The starting design is an antibody Fv, a paired VH and VL, placed against antibiotic biosynthesis monooxygenase from Novosphingobium colocasiae; the target sequence may be one domain of the full protein. All the structures here are computed models, and the effects on binding are estimates from them that no experiment has tested. Residues are numbered sequentially along each chain.

Target sequence: MIVVAGQFRFPAENLELARAAMAAVIAGSRAEEGCLRYAFSQDVQDPCVFHVSEVWTDRPAFDAHMTQPHFADWRASAGSLGLHDRDATIYEAEAVQTL

Starting design, VH and VL: VH: EVQLQESGPSLVKPSQTLSLTCSVTGDSIKSHQWSWIRKFPGNKLEYMGYIKYKGWKYYHPSLKSRISITRDTSKNQYYLQLNSVTTEDTATYYCARLASGYWGQGTSVTVSS VL: DIVLTQSPATLSVTPGDSVSLSCRASQSVGSALHWYQQKSHESPRLLIKYASYSLSGIPSRFSGSGSGTDFTLSINSVETEDFGMYFCQQGSGNTTTFGGGTKLEIK

Computed backbone of the complex, before any changes:
Amino acid sequence: MIVVAGQFRFPAENLELARAAMAAVIAGSRAEEGCLRYAFSQDVQDPCVFHVSEVWTDRPAFDAHMTQPHFADWRASAGSLGLHDRDATIYEAEAVQTL
Amino acid sequence: EVQLQESGPSLVKPSQTLSLTCSVTGDSIKSHQWSWIRKFPGNKLEYMGYIKYKGWKYYHPSLKSRISITRDTSKNQYYLQLNSVTTEDTATYYCARLASGYWGQGTSVTVSS
Amino acid sequence: DIVLTQSPATLSVTPGDSVSLSCRASQSVGSALHWYQQKSHESPRLLIKYASYSLSGIPSRFSGSGSGTDFTLSINSVETEDFGMYFCQQGSGNTTTFGGGTKLEIK
């Protein structure tokens, strides 16, 4: 499995438009066959910070995600809305147990 | 080893409801995407829909008024219900975890009077 | 829905021949295109995932290429066990779809 964990920021003045852009890429990504989890979560202490949680079946599934039109649209929108301080790590992992 | 197996009736009368069960072993159905696919006479494959994490569902638009996909995580099973069947619903039905290439053996269902 | 068009519908070949099967998508699927083999009375078998990634245990004579809308499955030196149906399948979003299939048969 591929796990992506990290965070990024948007400027406060762009949060409403950023939410719309995030909702769109979340919907498209969750529809992808190889997607096991895809979420952006707003930080409770800093509303400009969003935490990333993704799980993909394998590396080819994650690489395919980056080739999708909805991902290209997200990259363009996020860039124009001032996404910054992106810090994310890709992990290769196996599920130990599902609760 | 993930294994899927379909079970249910092989013969259903027109206008009745087709109900199938997929039993899953080797992994929990709480995660991943779990699909139903059917193969018509003439080798045409049709995607019917899925259920995945948090119980999220997708149904093919052509079936949306008649189809239901549900799960029981305590039994590690997921289900297909297809209402108001006609002879055009005669097919081999498969359950599958498509992203991993895991398929059940398939179950042949005939809709006939 | 994304329509997958497979060609040719039937390939008649002699064992030892090399062949190419085509799958064309009505819109871009990126690399989210997969190839299945289905022999009579068997479930579909995944050969190639994400356009070009071979699964473990798949003979090296099978290979895939392409991206976006045009995809090819290649079989180098067809063996008698390779005859059967071949389907492409896309998993890029909303609705998964399958191609109409290519039948590989002995000449």
């Amino acid at each position: 499995m591929i796990v992506v964990a990290g965070q990024f920021r948007f400027p406060a003045e762009n949060l409403e438009l950023a939410r719309a852009a995030m909702a769109a890429v979340i919907a498209g990504s969750r529809a992808e066959e190889g997607c096991l989890r895809y979420a952006f979560s707003q930080d409770v202490q800093d509303p400009c910070v969003f935490h990333v949680s993704e799980v993909w079946t394998d590396r080819p599934a994650f690489d395919a995600h980056m080739t999708q039109p909805h991902f290209a649209d997200w990259r363009a929108s996020a860039g124009s809305l001032g996404l910054h301080d992106r810090d994310a790590t890709i992990y290769e992992a196996e599920a130990v147990q599902t609760l | 080893e993930v294994q899927l197996q379909e079970s249910g009736p092989s013969l259903v009368k027109p206008s009745q409801t087709l109900s199938l069960t997929c039993s899953v072993t080797g992994d929990s159905i709480k995660s991943h995407q779990w699909s139903w696919i059917r193969k018509f006479p003439g080798n045409k494959l049709e995607y019917m829909g899925y259920i995945k994490y948090k119980g999220w569902k997708y149904y093919h638009p052509s079936l949306k008024s008649r189809i239901s996909i549900t799960r029981d995580t305590s039994k590690n099973q997921y289900y297909l219900q297809l209402n108001s069947v006609t002879t055009e619903d005669t097919a081999t039905y498969y359950c599958a975890r498509l992203a991993s290439g895991y398929w059940g053996q398939g179950t042949s269902v005939t809709v006939s009077s | 829905d994304i329509v997958l068009t497979q060609s040719p519908a039937t390939l008649s070949v002699t064992p030892g021949d090399s062949v190419s099967l085509s799958c064309r998508a009505s819109q871009s699927v990126g690399s989210a295109l997969h190839w299945y083999q289905q022999k009579s009375h068997e479930s579909p078998r995944l050969l190639i995932k994400y356009a070009s990634y071979s699964l473990s245990g798949i003979p090296s004579r099978f290979s895939g290429s392409g991206s976006g809308t045009d995809f090819t499955l290649s079989i180098n030196s067809v063996e008698t066990e390779d005859f059967g149906m071949y389907f492409c399948q896309q998993g890029s979003g909303n609705t998964t779809t399958f191609g109409g299939g290519t039948k590989l048969e002995i000449k």

The Fv sits over the target loop E32 to C35, the end of the helix before it (R30, A31), the strand residues L36 and R37, and a second helix running from P60 to T67. Target E33 lies near the center, touched by VH L98 and A99 and by VL Q89 and G91. On the VH side, H32 and Y53 rest on L36, while W56 lies against R30 and the side chain of K52 hydrogen-bonds to the R30 backbone. On the VL side, Y50 and Y53 cover P60, with Y50 reaching A61 and A64, and K49 forms a salt bridge with D58. This design is the first parent.

The first candidate carries H32Y in CDR-H1 of VH. The mutation is predicted to be neutral, and the parent stays. H32 lies against target L36; Y32 keeps that contact and adds M1 and T57. Both are aromatic rings that suit an apolar neighbor, which may be why little changes.

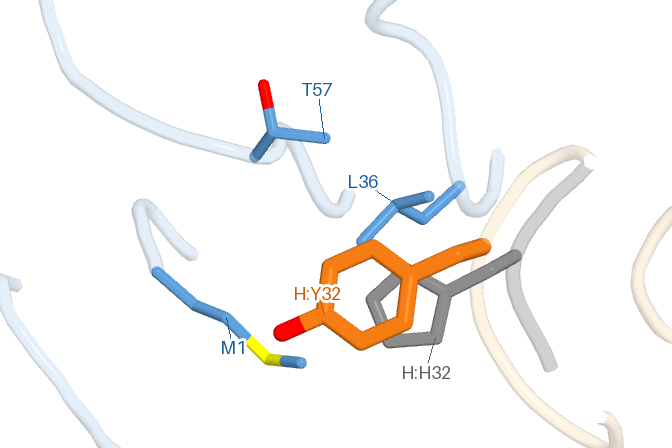
Close-up of VH H32Y, with the old side chain in gray, the new one in orange and target residues M1, L36 and T57 in blue. Throughout, dashed lines are the polar contacts of just the one model drawn; some don't hold up in repeat predictions, and the text doesn't count them.

Next comes Y50K in CDR-L2 of VL. It is much less likely to bind than the parent, by the model, and is dropped. Y50 covers target P60, A61 and A64. With K50 the Fv settles in a different pose, where the lysine lies against L17 and L81 and hydrogen-bonds to S77. A charged, flexible chain probably cannot replace an aromatic ring on this largely apolar patch.

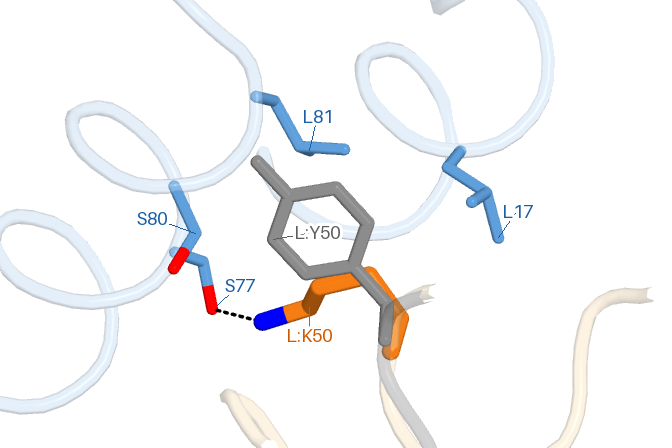
Close-up of VL Y50K, with the old binder laid onto the new pose and target residues L17, S77, S80 and L81 shown.

Another candidate pairs A99S in CDR-H3 of VH with S31T in CDR-L1 of VL. The pair is predicted to improve binding, and it becomes the parent. Residue 99 still touches target E33 and hydrogen-bonds to it through its backbone, and residue 31 still hydrogen-bonds to T67 the same way. The listed contacts are unchanged, so they do not explain the gain, nor can it be assigned to either mutation.

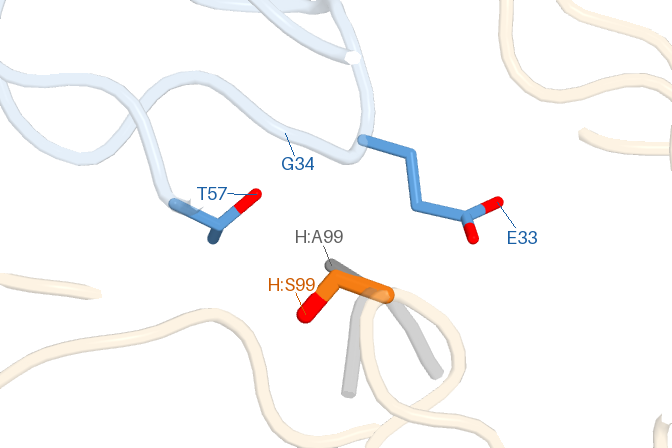
Close-up of VH A99S beside target residues E33, G34 and T57.

VL position 50 is then changed again, this time by Y50S. The mutation is predicted to impair binding, and the parent is kept. S50 touches only P60, where its side chain hydrogen-bonds to the backbone; the contacts with A61 and A64 are gone. VH S99 gains contact with T57, and VL Y53 a hydrogen bond to D63. The likeliest reason for the loss is size, since serine is too small to cover the patch that tyrosine covers.

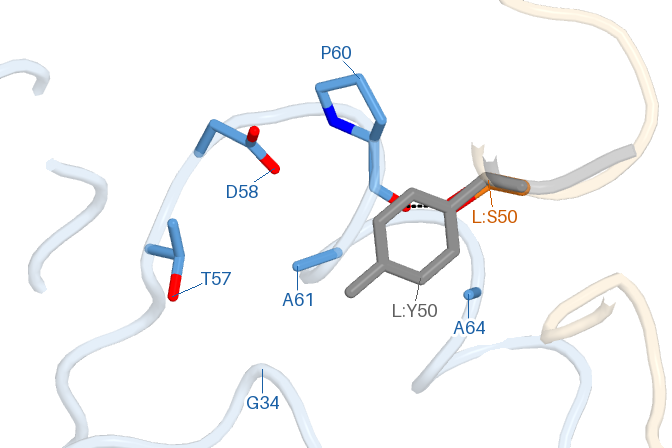
Close-up of VL Y50S with target residues G34, T57, D58, P60, A61 and A64.

A32L enlarges a small CDR-L1 side chain of VL. By the model, this candidate is about as likely to bind as the parent, which stays. A32 only grazes target A64 and Q68, whereas L32 rests on both and on E32. Elsewhere, VH Y53 gains a hydrogen bond to the Y38 backbone. The added contact brings no predicted benefit, perhaps because two of the three neighbors are polar or charged and offer little to a greasy side chain.

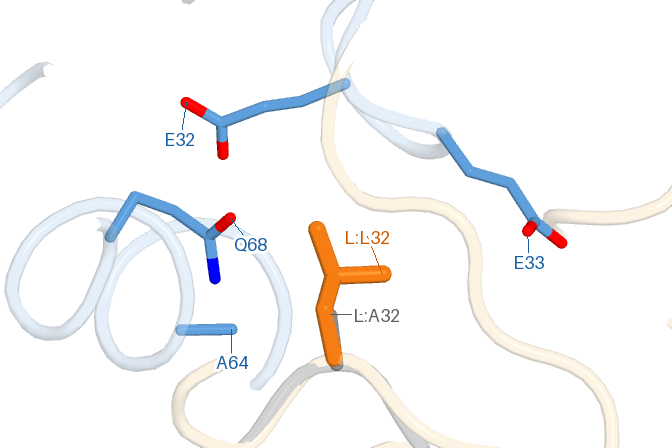
Close-up of VL A32L with target residues E32, E33, A64 and Q68.

In CDR-H3 of VH, S99R places a long, positively charged side chain beside target E33. The mutation is predicted to be deleterious, and the parent is retained. R99 does form a salt bridge with E33, but the backbone hydrogen bond from this position disappears and VH H32 loses its contact with L36. VH Q33 gains some contact with E33. The bulk of arginine may cost more here than its charge returns.

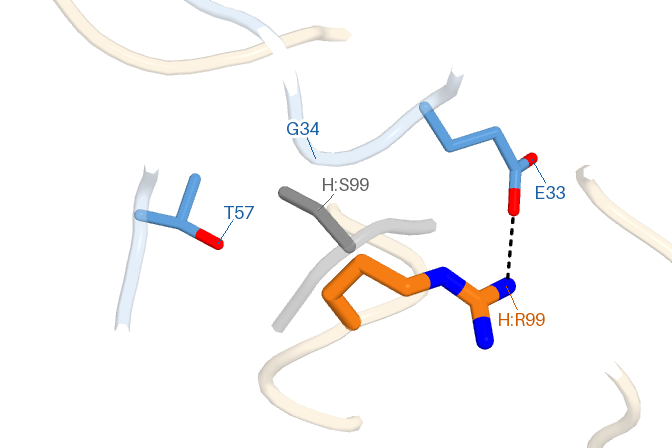
Close-up of VH S99R with target residues E33, G34 and T57.

W56Q replaces a large aromatic residue in CDR-H2 of VH. The change is predicted to be neutral, so the parent holds. W56 lies against target R30, while Q56 has no lasting contact with the target. VH Y53 gains a hydrogen bond to the L36 backbone. The tryptophan contact seems to contribute little, possibly because it involves a single target residue.

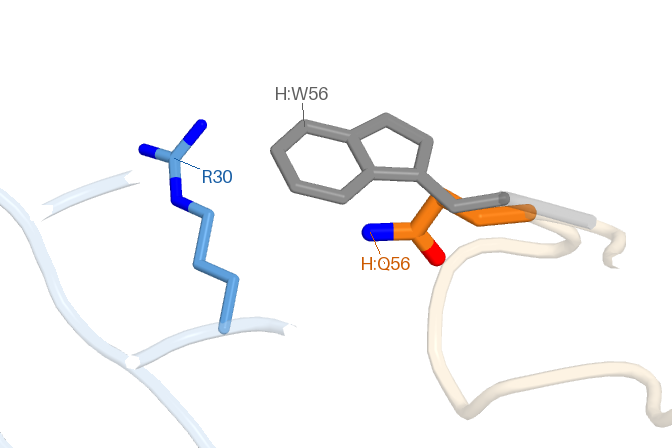
Close-up of VH W56Q beside target residue R30.

G93E puts an acidic side chain into CDR-L3 of VL. The model sees no real difference in binding, and the parent is unchanged. Both G93 and E93 make only slight contact with target A31. A side chain that scarcely meets the target would be expected to have little effect, even a charged one.

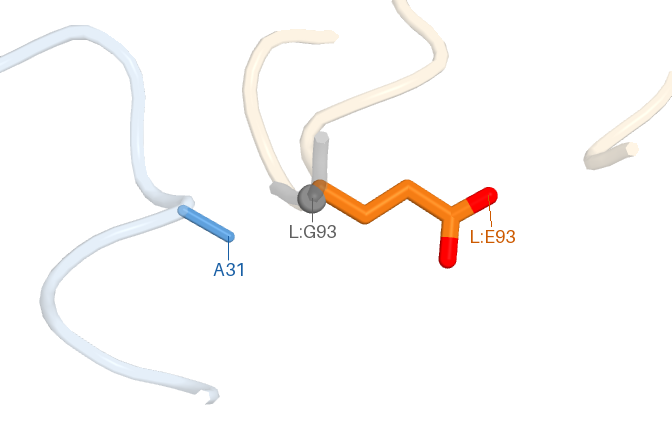
Close-up of VL G93E beside target residue A31.

Q33K, in CDR-H1 of VH, exchanges a neutral polar side chain for a positively charged one. The candidate is more likely to bind, by the model, and becomes the new parent. Q33 has only light contact with target A31, E32 and E33; the K33 side chain hydrogen-bonds to the backbones of R30 and E32. In exchange, VH K52 loses its hydrogen bond to R30, and VH Y53 its contacts with L36 and R37. A positive charge probably suits a loop carrying two glutamates.

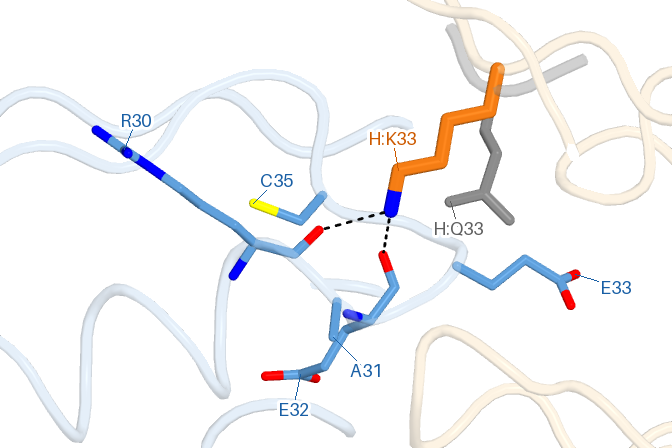
Close-up of VH Q33K with target residues R30, A31, E32, E33 and C35.

K33R in VH is combined with T95S in CDR-L3 of VL. Together they are predicted to be neutral, and the parent stays. R33 hydrogen-bonds to the A31 backbone instead of those of R30 and E32, while VL residue 95 has no lasting target contact in either form. VH K52 regains its bond to the R30 backbone, Y53 touches L36 and W56 touches R30. Arginine keeps the positive charge, which may be why the swap is tolerated.

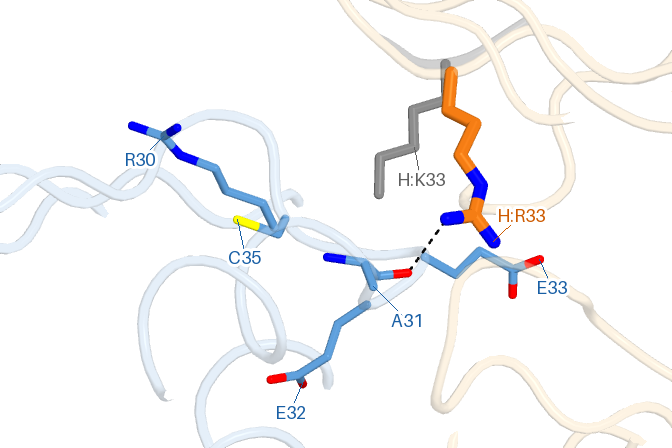
Close-up of VH K33R with target residues R30, A31, E32, E33 and C35.

Two VL mutations follow together, S28W in CDR-L1 and N94V in CDR-L3. The pair leaves predicted binding about level, and the parent is kept. S28 just grazes target P69; W28 covers it and hydrogen-bonds to the T67 backbone. N94 touches A31 and shares a backbone-to-backbone hydrogen bond with it, and V94 loses both contacts. VH S99 gains a backbone hydrogen bond to E33. Gains at one site may offset losses at the other, though the pair cannot show this.

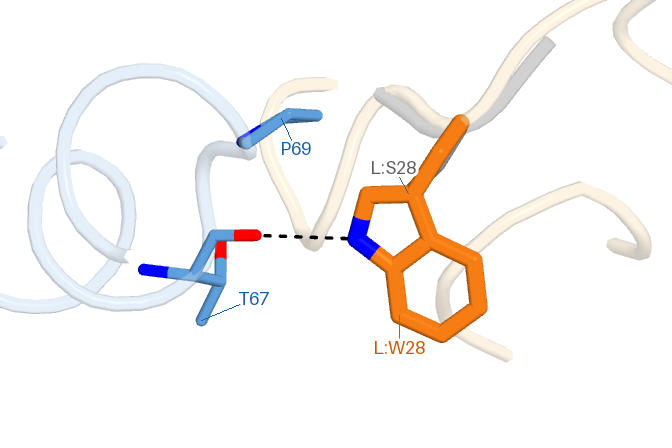
Close-up of VL S28W with target residues T67 and P69.

Another pair lies in VH: K30T in CDR-H1 and W56E in CDR-H2. It is predicted to make no clear difference, so the parent remains. K30 rests on target T98, and T30 does not reach it. W56, which in this parent only grazes R30, becomes a glutamate with no lasting contact. Both side chains sit where they touch little of the target, which fits the flat result.

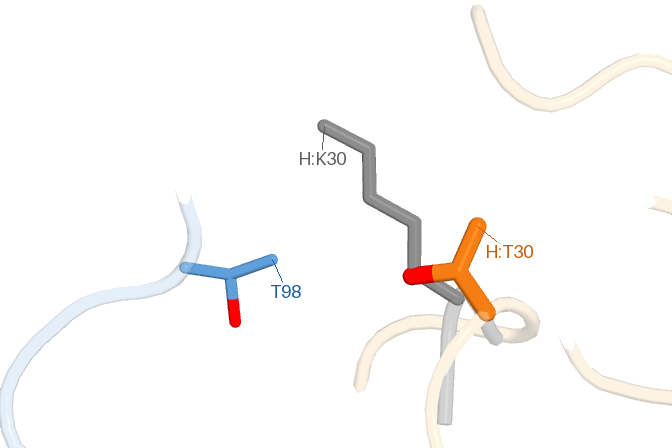
Close-up of VH K30T beside target residue T98.

T96D introduces a negative charge in CDR-L3 of VL. The candidate is less likely to bind than the parent, by the model, and is set aside. T96 has slight contact with target E33, and D96 brings a like charge close to it. VH K33 turns to a salt bridge with E33 and gives up its bonds to the R30 and E32 backbones, while VL Q89 loses its bond to E33. VH K52 and Y53 regain contacts with R30 and L36. Repulsion between the two acids is the probable cause.

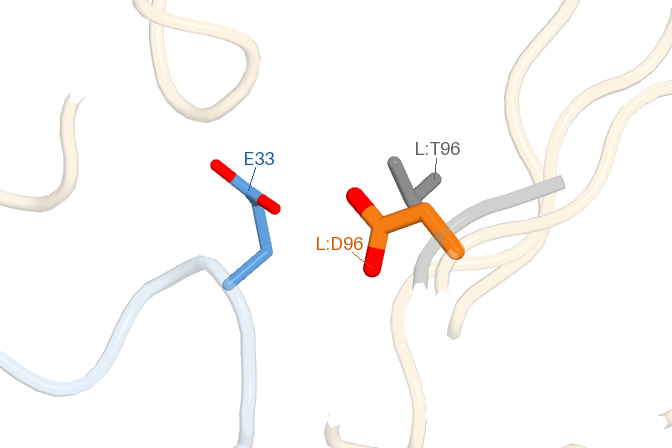
Close-up of VL T96D beside target residue E33.

Two VL glycines are replaced at once, G30N in CDR-L1 and G91D in CDR-L3. The pair is predicted to be strongly deleterious, and the parent stays. G30 lies lightly against target T67 and Q68, and G91 shares a backbone-to-backbone hydrogen bond with E33. The model cannot place the altered binder reliably, so its new contacts cannot be read. An acid beside E33 and the loss of glycine's small size are both plausible causes, which this pair cannot separate.

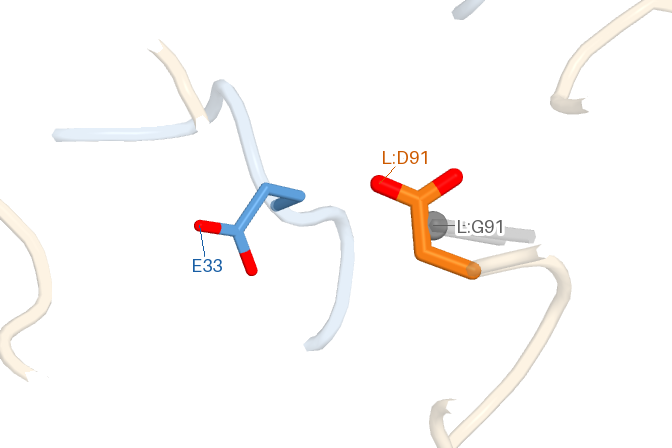
Close-up of VL G91D beside target residue E33.

Y53I, in CDR-H2 of VH, trades an aromatic side chain for a smaller aliphatic one. The mutation is predicted to be neutral, and the parent is unchanged. In this parent Y53 has no lasting contact with the target, and neither does I53. With no contact at stake, little change would be expected.

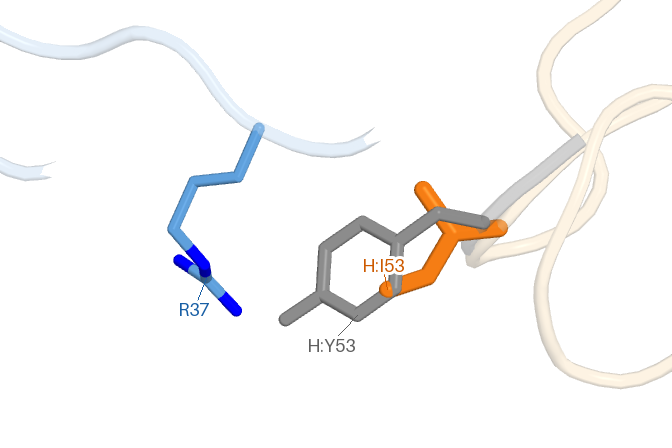
Close-up of VH Y53I beside target residue R37.

VL position 96 is changed again, now by T96Y. This candidate is predicted to improve binding and becomes the parent. Where T96 only skims target E33, Y96 lies against E32 and E33, and its side chain hydrogen-bonds to the A31 backbone. VH S99 also gains a backbone hydrogen bond to E33. The larger, uncharged ring likely fills space that threonine leaves open, without adding a like charge.

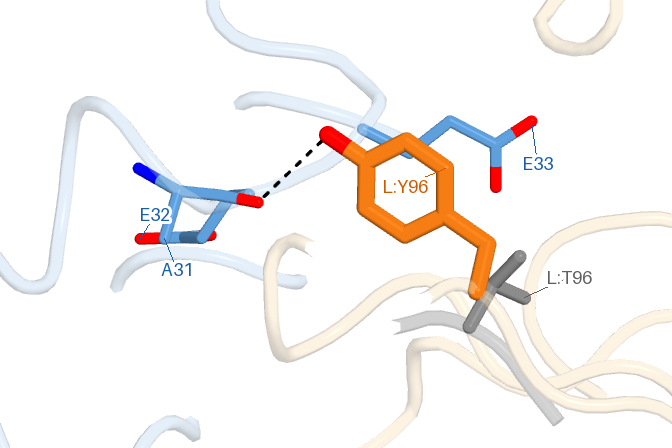
Close-up of VL T96Y with target residues A31, E32 and E33.

K33D reverses the charge at VH position 33. The mutation is predicted to impair binding, and the parent is retained. The K33 side chain hydrogen-bonds to the backbones of R30, E32 and C35, whereas D33 makes only slight contact with E33, G34 and L36. VH K52 picks up bonds to the R30 and E32 backbones, and Y53 touches L36. An acid next to E32 and E33 is probably repelled, and the new contacts do not make up for it.

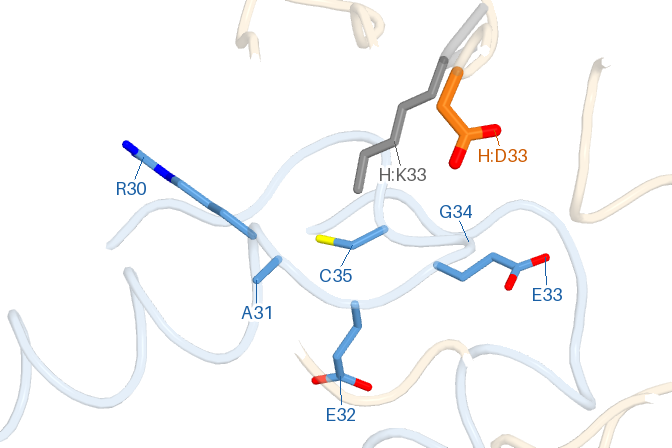
Close-up of VH K33D with target residues R30, A31, E32, E33, G34 and C35.

The best design overall is therefore the parent carrying VH Q33K/A99S and VL S31T/T96Y, which the model rates as much more likely to bind than the starting design.

Final design, VH and VL: VH: EVQLQESGPSLVKPSQTLSLTCSVTGDSIKSHKWSWIRKFPGNKLEYMGYIKYKGWKYYHPSLKSRISITRDTSKNQYYLQLNSVTTEDTATYYCARLSSGYWGQGTSVTVSS VL: DIVLTQSPATLSVTPGDSVSLSCRASQSVGTALHWYQQKSHESPRLLIKYASYSLSGIPSRFSGSGSGTDFTLSINSVETEDFGMYFCQQGSGNTYTFGGGTKLEIK

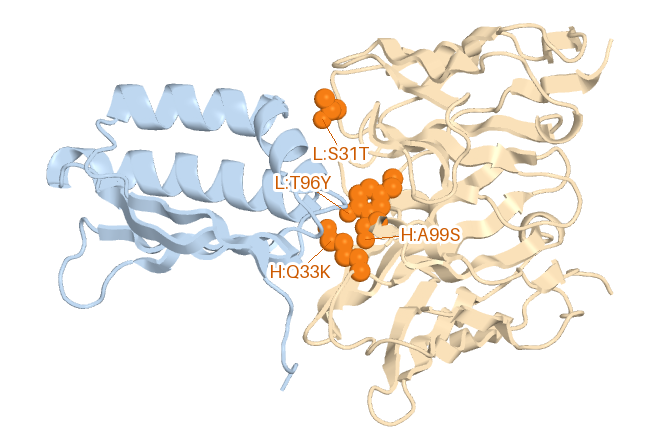
The whole final complex, with the target in pale blue, the binder in pale orange and the side chains that differ from the start as orange spheres.

The predictions favor a binder that closes around the acidic loop at E32 and E33 and covers the helix at P60 to A64. VH position 33 favors a positive charge: lysine is preferred to glutamine and to aspartate, and arginine does equally well, though tested only alongside a second mutation. VL position 96 favors a large, uncharged aromatic side chain, and tyrosine is preferred to threonine. Acids are best avoided at both positions. Negative charge is not a problem everywhere, however, as glutamate at VL position 93, which hardly meets the target, is neutral.

VL position 50 calls for a broad aromatic side chain over P60, A61 and A64, since both lysine and serine are predicted to be worse than tyrosine there. VH position 99 appears to want a small residue: arginine is unfavorable despite its salt bridge, while the benefit of serine remains tied to VL S31T. VL G30 and G91 are best left alone together, as it is unknown which replacement does the harm. VH positions 32, 53 and 56 tolerate the changes tried, with W56E tested only beside K30T, so they offer room for other needs. Extra contact alone is a poor guide, as VL A32L shows; what matters more in these predictions is whether the side chain's size and charge suit its neighbors.